# Reading a Nanobody Interface on a Stress Responsive A/B Barrel Domain

The surface this nanobody covers is made of helices and neighbouring loops, with hydrophobic side chains lying among charged ones. It belongs to the stress responsive A/B barrel domain protein of [Eubacterium] brachy, and the sequence shown may be one domain of that protein.

Target: MLEHIVMWQMNDDLENVEIVKNLIKERVEALDGVVPDVRKIEVMKDMAETSTHDIAIFVHVEDEKALERYLRHEAHVEVSEKFIKPYTKNRVCIDFKIKPSGNRFYNQ

Starting nanobody: DVQLVESGGGLVQAGGSLRVSCAASGRTSIIFSTGWFRQAPGKEREFVAAIDLVRSILYYADSVKGRFTISRDSAKNTVYLQMNSLKPEDTAVYYCAATTGPFESDIIRASDFQYWGQGTQVTVSS

Predicted structure:
Amino acid sequence: MLEHIVMWQMNDDLENVEIVKNLIKERVEALDGVVPDVRKIEVMKDMAETSTHDIAIFVHVEDEKALERYLRHEAHVEVSEKFIKPYTKNRVCIDFKIKPSGNRFYNQ
Amino acid sequence: DVQLVESGGGLVQAGGSLRVSCAASGRTSIIFSTGWFRQAPGKEREFVAAIDLVRSILYYADSVKGRFTISRDSAKNTVYLQMNSLKPEDTAVYYCAATTGPFESDIIRASDFQYWGQGTQVTVSS
């Protein structure tokens, strides 16, 4: 199984940054059950003061082909173009292999 | 789901003022913009004013610029439309509406809005 993690900073010109962070979480997590390749999806938006980035998306997919289908899926593209790209900057991404269970911490 | 409830409509003399309110409840965290439309009998709904809640950008129809002011109280999840210098042609049912995403263009249409209130009557007498 593959884990796909993307992190961003929020743009500096947002008067109400929490509104857009809430919308990203709602819209991205709603891709579960809409995009068949998504095994798990979660958005983290309540960051500690030590964080360098403001919002993160965690996705589990079967493999690299499933990741490609997820990234190109029209539902994902719509969320990215309407809610993420216009309001975020300094995107970083890591993709790494995990156990078939998807668990990284316990029983690894 | 989002629920929108308008209040503050009524009868007012021409030249008077009235404030209508739109209270949002339910999943208010997904609201991107709130706006006001109005509909007079036998006419199409027309755009009045809107606010983008992310950047606090205000939009007004030409017919109400300088007379109407849209504002928000984020603590109450409420958007207001202050209507001054009212004219008989402002008589309509005023509808609150909300979007769950940014406007697609500079032209604001009723079709851009996903959630609607039931409306409040504003009547301006001569």

Residues are numbered sequentially along each chain, not by an antibody scheme. Every structure and every shift in binding here comes from computation, and none has been checked by measurement. Each candidate is built on the running best and compared with it, and its substitutions carry forward only if it takes that place.

## Around the three binding loops

What happens when the binder's CDR2 takes Leu53 to Lys and Ser56 to Leu? Leu53 makes a backbone hydrogen bond to target Asn16, and Ser56 hydrogen bonds to target Glu15. Does the candidate retain, exceed or fall short of the starting design's binding?

It is predicted to fall far short. No reliable bound arrangement emerges. The new charge or the added bulk may disturb the loop, but the pair cannot tell us which.

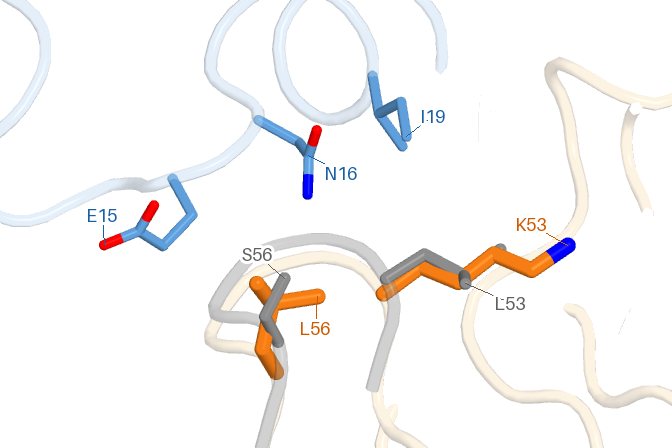
Leu53 to Lys and Ser56 to Leu are shown near target Glu15, Asn16 and Ile19, with old side chains gray, new ones orange and target residues blue. The close-ups each come from a single predicted structure, whose polar contacts are dashed; the text goes by what most predictions agree on, which may be fewer bonds.

In CDR3, the binder's Glu104 forms a salt bridge with target Lys82. In which direction does Glu104 to Phe push binding?

Downward, by prediction. The binder's placement becomes uncertain. A large aromatic ring plausibly suits this charged spot poorly, though the lost bridge need not be the cause.

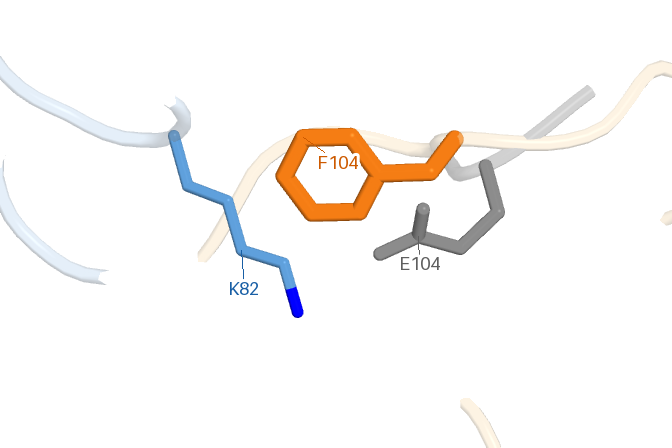
Glu104 to Phe is shown with target Lys82.

In CDR1, the binder's Ser29 rests against target Asn22. What would you expect Ser29 to Ala to do for target engagement?

Probably nothing much, so the starting design stays. Alanine rests against Asn22 too, which suggests that the hydroxyl contributes little.

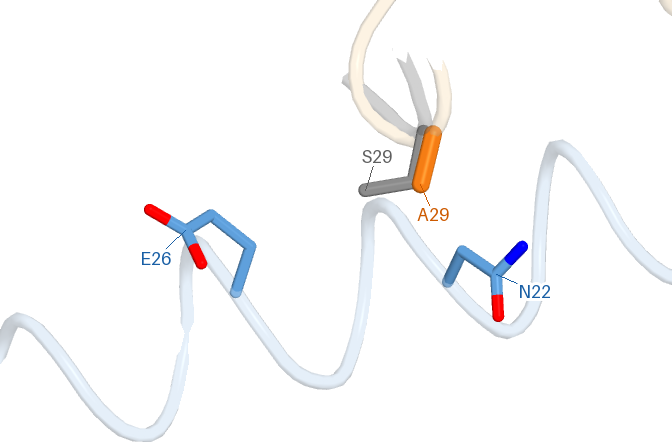
Ser29 to Ala is shown with target Asn22 and Glu26.

Now take Ile30 to Val together with Val54 to Thr. The binder's Ile30 lies against target Leu23 and Glu26. Its Val54 pairs backbone to backbone with target Glu15 and Asn16, and nestles against Ile19 and Tyr87. Does this help or harm?

It harms predicted binding. The model settles on no dependable complex. One substitution shortens a hydrophobic side chain and the other puts a hydroxyl among nonpolar neighbours, so either could loosen the fit.

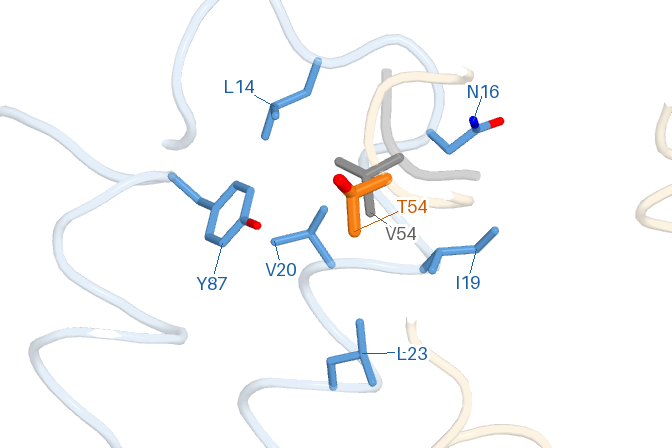
Val54 to Thr is shown with target Leu14, Asn16, Ile19, Val20, Leu23 and Tyr87.

Ser56 to Gly removes the binder side chain at the position that hydrogen bonds to target Glu15. Will binding hold, rise or drop?

It is predicted to rise, and this candidate becomes the running best. Gly56 only grazes Glu15. The binder's Ser29 gains a backbone hydrogen bond to target Asn22, while Leu53 loses its bond to target Asn16 and Arg55 leaves target Leu14. Glycine allows backbone angles that other residues resist, so it may let CDR2 settle more comfortably.

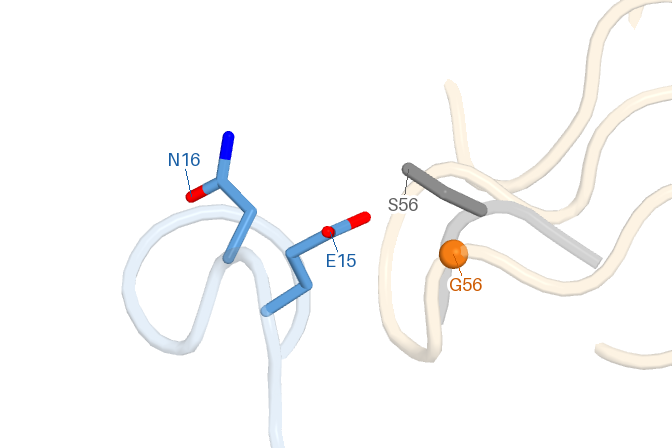
Ser56 to Gly is shown with target Glu15 and Asn16.

The binder's Thr100, in CDR3, hydrogen bonds to the target's Arg27 through both backbone and side chain. Which way does Thr100 to Gly move binding?

Sharply downward, in the model. Only the backbone bond survives. The threonine hydroxyl appears to be a valuable partner for the arginine, and glycine may also leave the loop too floppy.

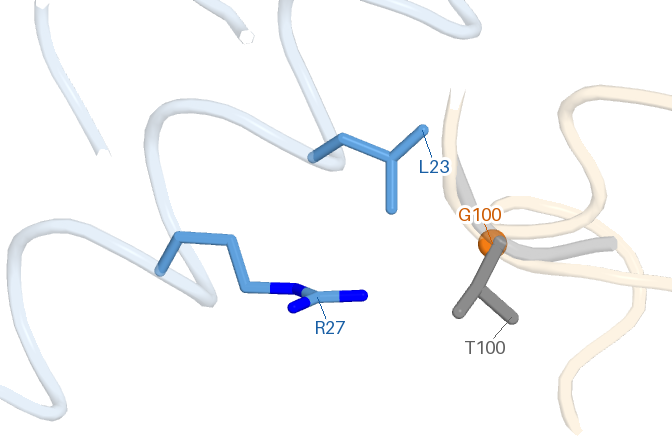
Thr100 to Gly is shown with target Leu23 and Arg27.

## The loops facing target Phe83 and Tyr87

In the running best, the binder's Arg55 hydrogen bonds to the backbone of target Pro86 and leans on Tyr87. What follows for engagement from Arg55 to Ile?

Engagement is probably weaker. Isoleucine still leans on Tyr87, but its side chain cannot donate a hydrogen bond. In this version of the binder, a purely nonpolar contact seems a poor replacement.

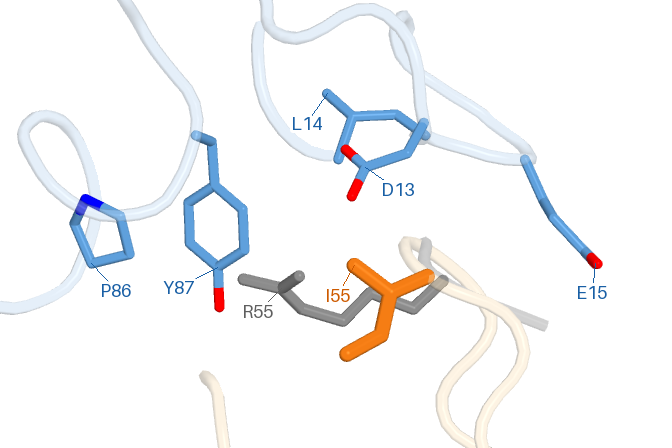
Arg55 to Ile is shown with target Asp13, Leu14, Glu15, Pro86 and Tyr87.

Suppose that same Arg55, touching target Pro86 and Tyr87, is changed alongside the binder's Pro102, which sits against target Phe83. Do Arg55 to Lys and Pro102 to Asp help or harm?

They do great harm to computed binding. No convincing docked structure results. Lysine preserves the positive charge, whereas aspartate brings a charge to an aromatic face. That makes aspartate the likelier suspect, though this candidate does not separate them.

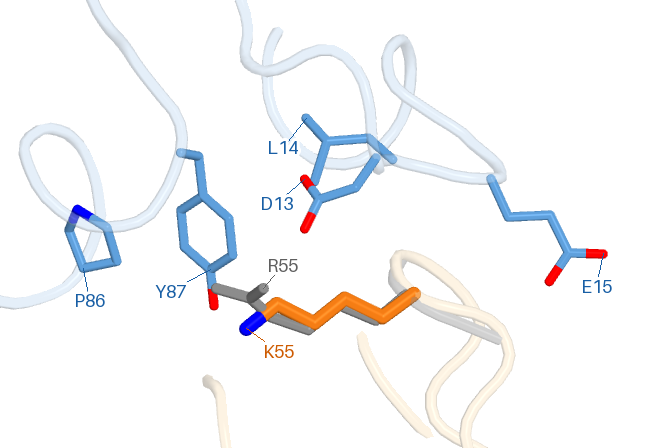
Arg55 to Lys is shown with target Asp13, Leu14, Glu15, Pro86 and Tyr87.

Pro102 to Leu, on its own, keeps a hydrophobic binder residue at the position touching target Phe83. Does it match, beat or trail the running best?

It trails far behind in predicted binding. The binder's position on the target is left unresolved. Hydrophobicity alone seems insufficient, perhaps because proline's ring also fixes the bend of CDR3.

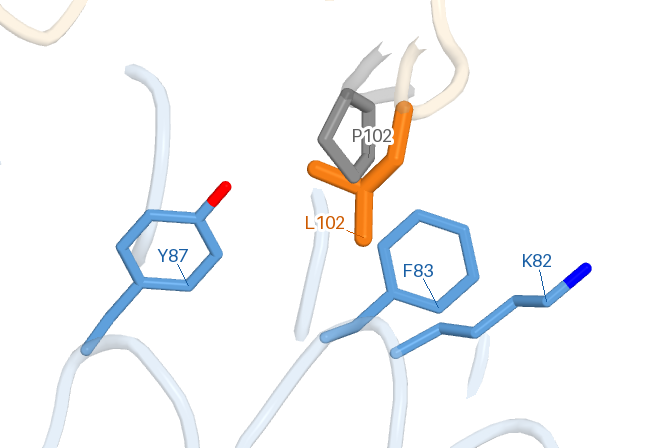
Pro102 to Leu is shown with target Lys82, Phe83 and Tyr87.

The binder's Val54 holds the backbone of target Glu15 and Asn16, and now fits against Ile19, Val20 and Tyr87. Where does Val54 to Ile, a gain of one carbon, send binding?

Steeply down, the computation says. Isoleucine keeps all those contacts, so they do not explain the drop. Over in CDR1, Ser29 loses its backbone bond to target Asn22, hinting that the extra bulk shifts the whole binder.

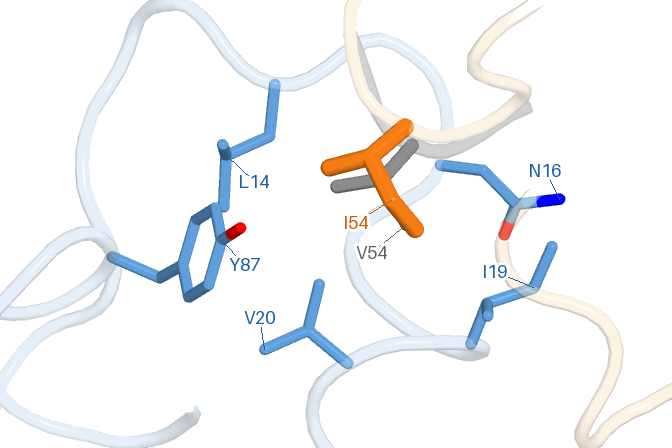
Val54 to Ile is shown with target Leu14, Asn16, Ile19, Val20 and Tyr87.

## CDR3 and target Lys82

The binder's Gly101 makes only glancing contact with target Phe83. What do you forecast for engagement after Gly101 to Asp?

Probably stronger engagement, and this is the new running best. Asp101 forms salt bridges with the target's Arg27 and Lys82. The binder gives up Arg55's bond to target Pro86 and Thr100's backbone bond to target Arg27. A carboxylate within reach of these positive side chains apparently outweighs the losses.

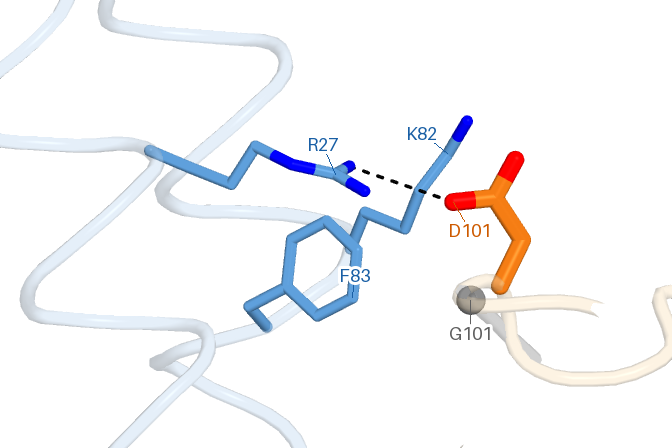
Gly101 to Asp is shown with target Arg27, Lys82 and Phe83.

Next door, the binder's Pro102 now lies against target Lys82 and Phe83. Is Pro102 to Val a help or a harm?

A large harm is predicted. Valine keeps those neighbours and adds target Tyr87, and the bonds just lost by Arg55 and Thr100 return. However, Asp101 loses its bridge to target Arg27. As with leucine, the likely trouble is loop shape, for which added contacts may not compensate.

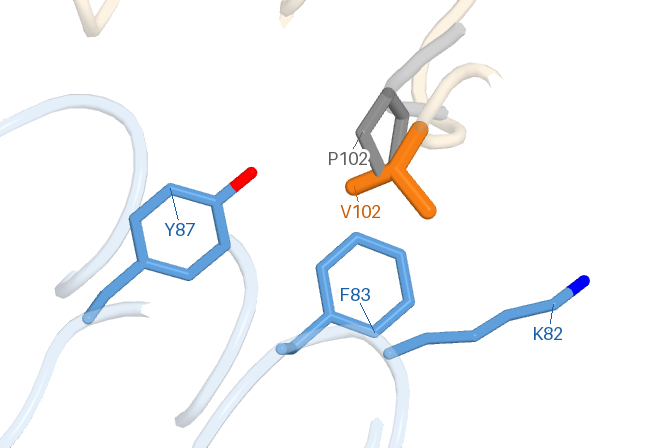
Pro102 to Val is shown with target Lys82, Phe83 and Tyr87.

By now the binder's Glu104 only brushes target Lys82. With Glu104 to Gln, is binding retained, raised or reduced?

It is predicted to be retained, and the running best is unchanged. Glutamine makes no lasting contact with the target. With Asp101 attending to Lys82, the charge at position 104 seems dispensable.

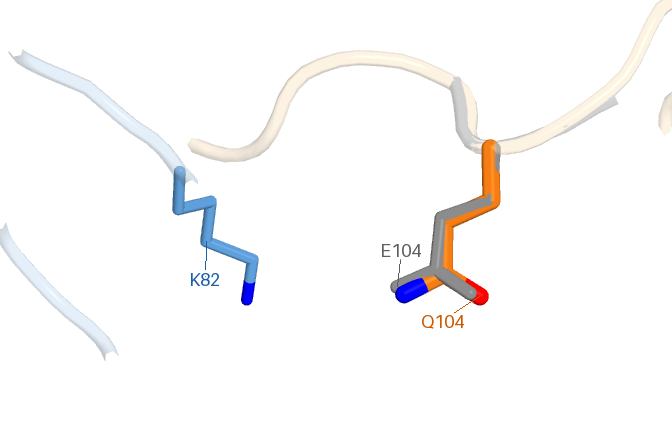
Glu104 to Gln is shown with target Lys82.

## CDR1 and CDR2 along the helix and its adjoining loop

The binder's Ser29 makes a backbone hydrogen bond to target Asn22, and its Arg55 rests on target Tyr87. In which direction do Ser29 to Asp and Arg55 to Thr push binding?

Upward, by prediction, and both pass into the running best. Asp29 keeps the backbone bond, while Thr55 lightly touches target Leu14, Glu15 and Tyr87. The binder's Phe32 gains contact with target Val20 and Phe83, suggesting snugger seating. Arg55 had already lost its Pro86 bond, which may make it easier to replace than before. Neither substitution can be credited alone.

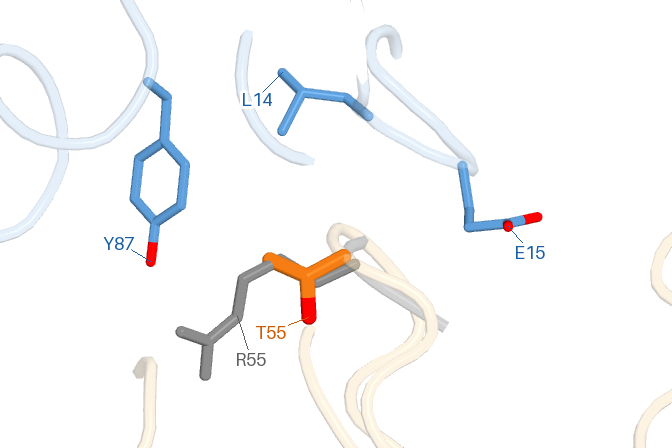
Arg55 to Thr is shown with target Leu14, Glu15 and Tyr87.

The binder's Leu53 skims target Glu15, Asn16 and Ile19, and its Thr55 skims Leu14, Glu15 and Tyr87. How should engagement respond to Leu53 to Met with Thr55 to Pro?

It is probably much weaker. The model cannot place the binder with confidence. These residues flank Val54, and proline's restricted backbone could spoil that residue's pairing with the target, although methionine may share the blame.

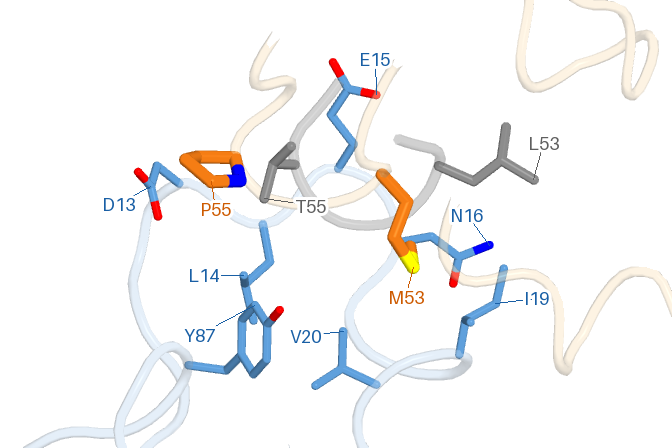
Leu53 to Met and Thr55 to Pro are shown with target Asp13, Leu14, Glu15, Asn16, Ile19, Val20 and Tyr87.

## The far end of CDR3

The binder's Gln114 has no persistent contact with the target. Does Gln114 to Ala help or harm?

Neither, really, as far as the prediction goes, so glutamine stays. Alanine is just as detached, and the loop appears not to need the longer side chain.

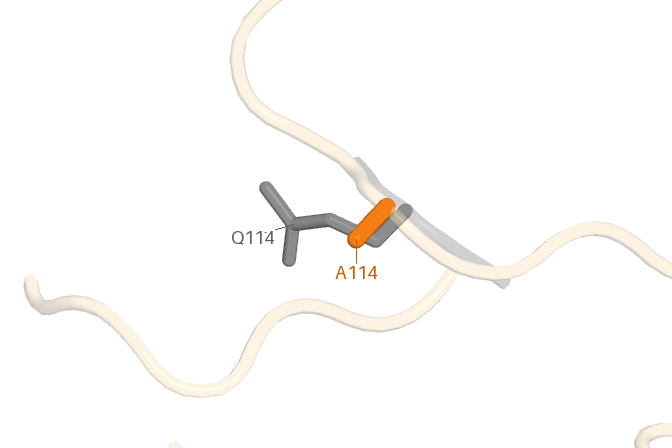
Gln114 to Ala is shown with no target residue near enough to draw.

The binder's Asp112 also stands clear of the target. Does Asp112 to Glu equal, exceed or fall short of the running best?

It roughly equals it in modelled binding, and is not carried forward. Glutamate keeps the charge and finds no steady partner on the target, so its extra length presumably matters little.

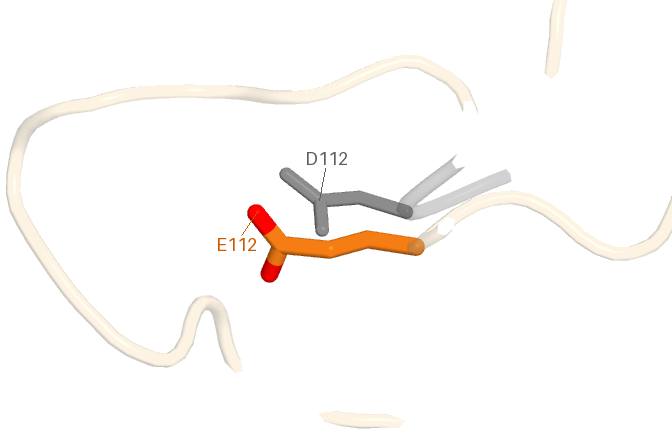
Asp112 to Glu is shown with no target residue near enough to draw.

## CDR1 on the helical face

The binder's Asp29 bonds through its backbone to target Asn22, and its Phe32 lies among target Val20, Leu23, Phe83 and Tyr87. Which way do Asp29 to Thr and Phe32 to Leu take binding?

Far downward, in the prediction. Thr29 preserves the backbone bond, but Leu32 reaches only Leu23. The lost aromatic packing is the more plausible cause, although the substitutions are not tested separately.

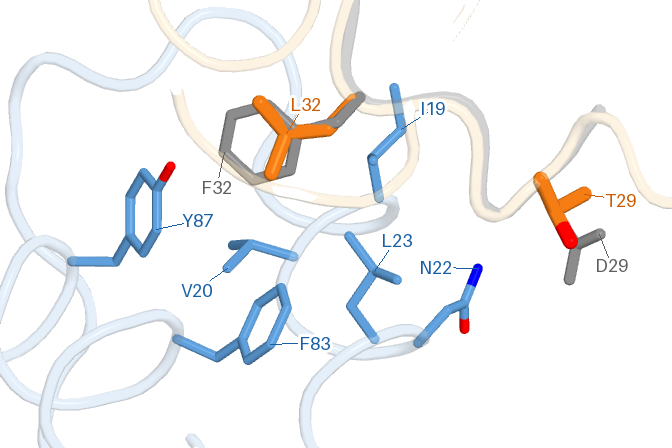
Phe32 to Leu and Asp29 to Thr are shown with target Ile19, Val20, Asn22, Leu23, Phe83 and Tyr87.

## What the target asks of a binder

The best design overall carries Ser29 to Asp, Arg55 to Thr, Ser56 to Gly and Gly101 to Asp. It is predicted to bind far better than the start, with a confidently modelled interface.

Final nanobody: DVQLVESGGGLVQAGGSLRVSCAASGRTDIIFSTGWFRQAPGKEREFVAAIDLVTGILYYADSVKGRFTISRDSAKNTVYLQMNSLKPEDTAVYYCAATTDPFESDIIRASDFQYWGQGTQVTVSS

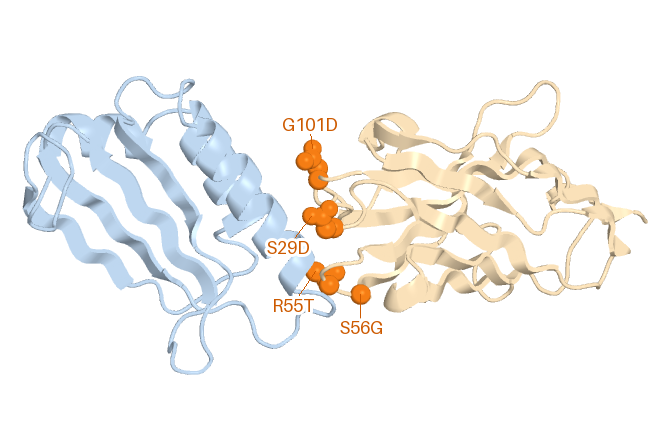
The whole final complex is shown with the target pale blue, the binder pale orange and side chains that differ from the start as orange spheres.

The predictions favor a closely fitted hydrophobic centre. Binder position 32 appears to suit an aromatic ring spanning target Val20, Leu23, Phe83 and Tyr87, with Ile30 also on Leu23. Position 54 favors valine, which fits against target Ile19, Val20 and Tyr87 while its backbone pairs with Glu15 and Asn16. Nearby, glycine is favored at 56, and Thr55 is favored in combination with Asp29.

Around that centre, they favor complementary polar groups. The binder's Asp101 meets target Arg27 and Lys82, Thr100 offers its hydroxyl to that same arginine, and Pro102 rests on Lys82 and Phe83. The binder's own Arg27 pairs with target Glu26, and its framework Arg72 with target Glu15, although neither arginine is varied here.

The predictions argue against enlarging Val54, stripping the side chain from Thr100, replacing Pro102 or putting phenylalanine at 104. They also caution, through paired substitutions only, against shrinking Phe32 or placing proline at 55. The changes tried at 112 and 114, away from the target, offer no predicted gain.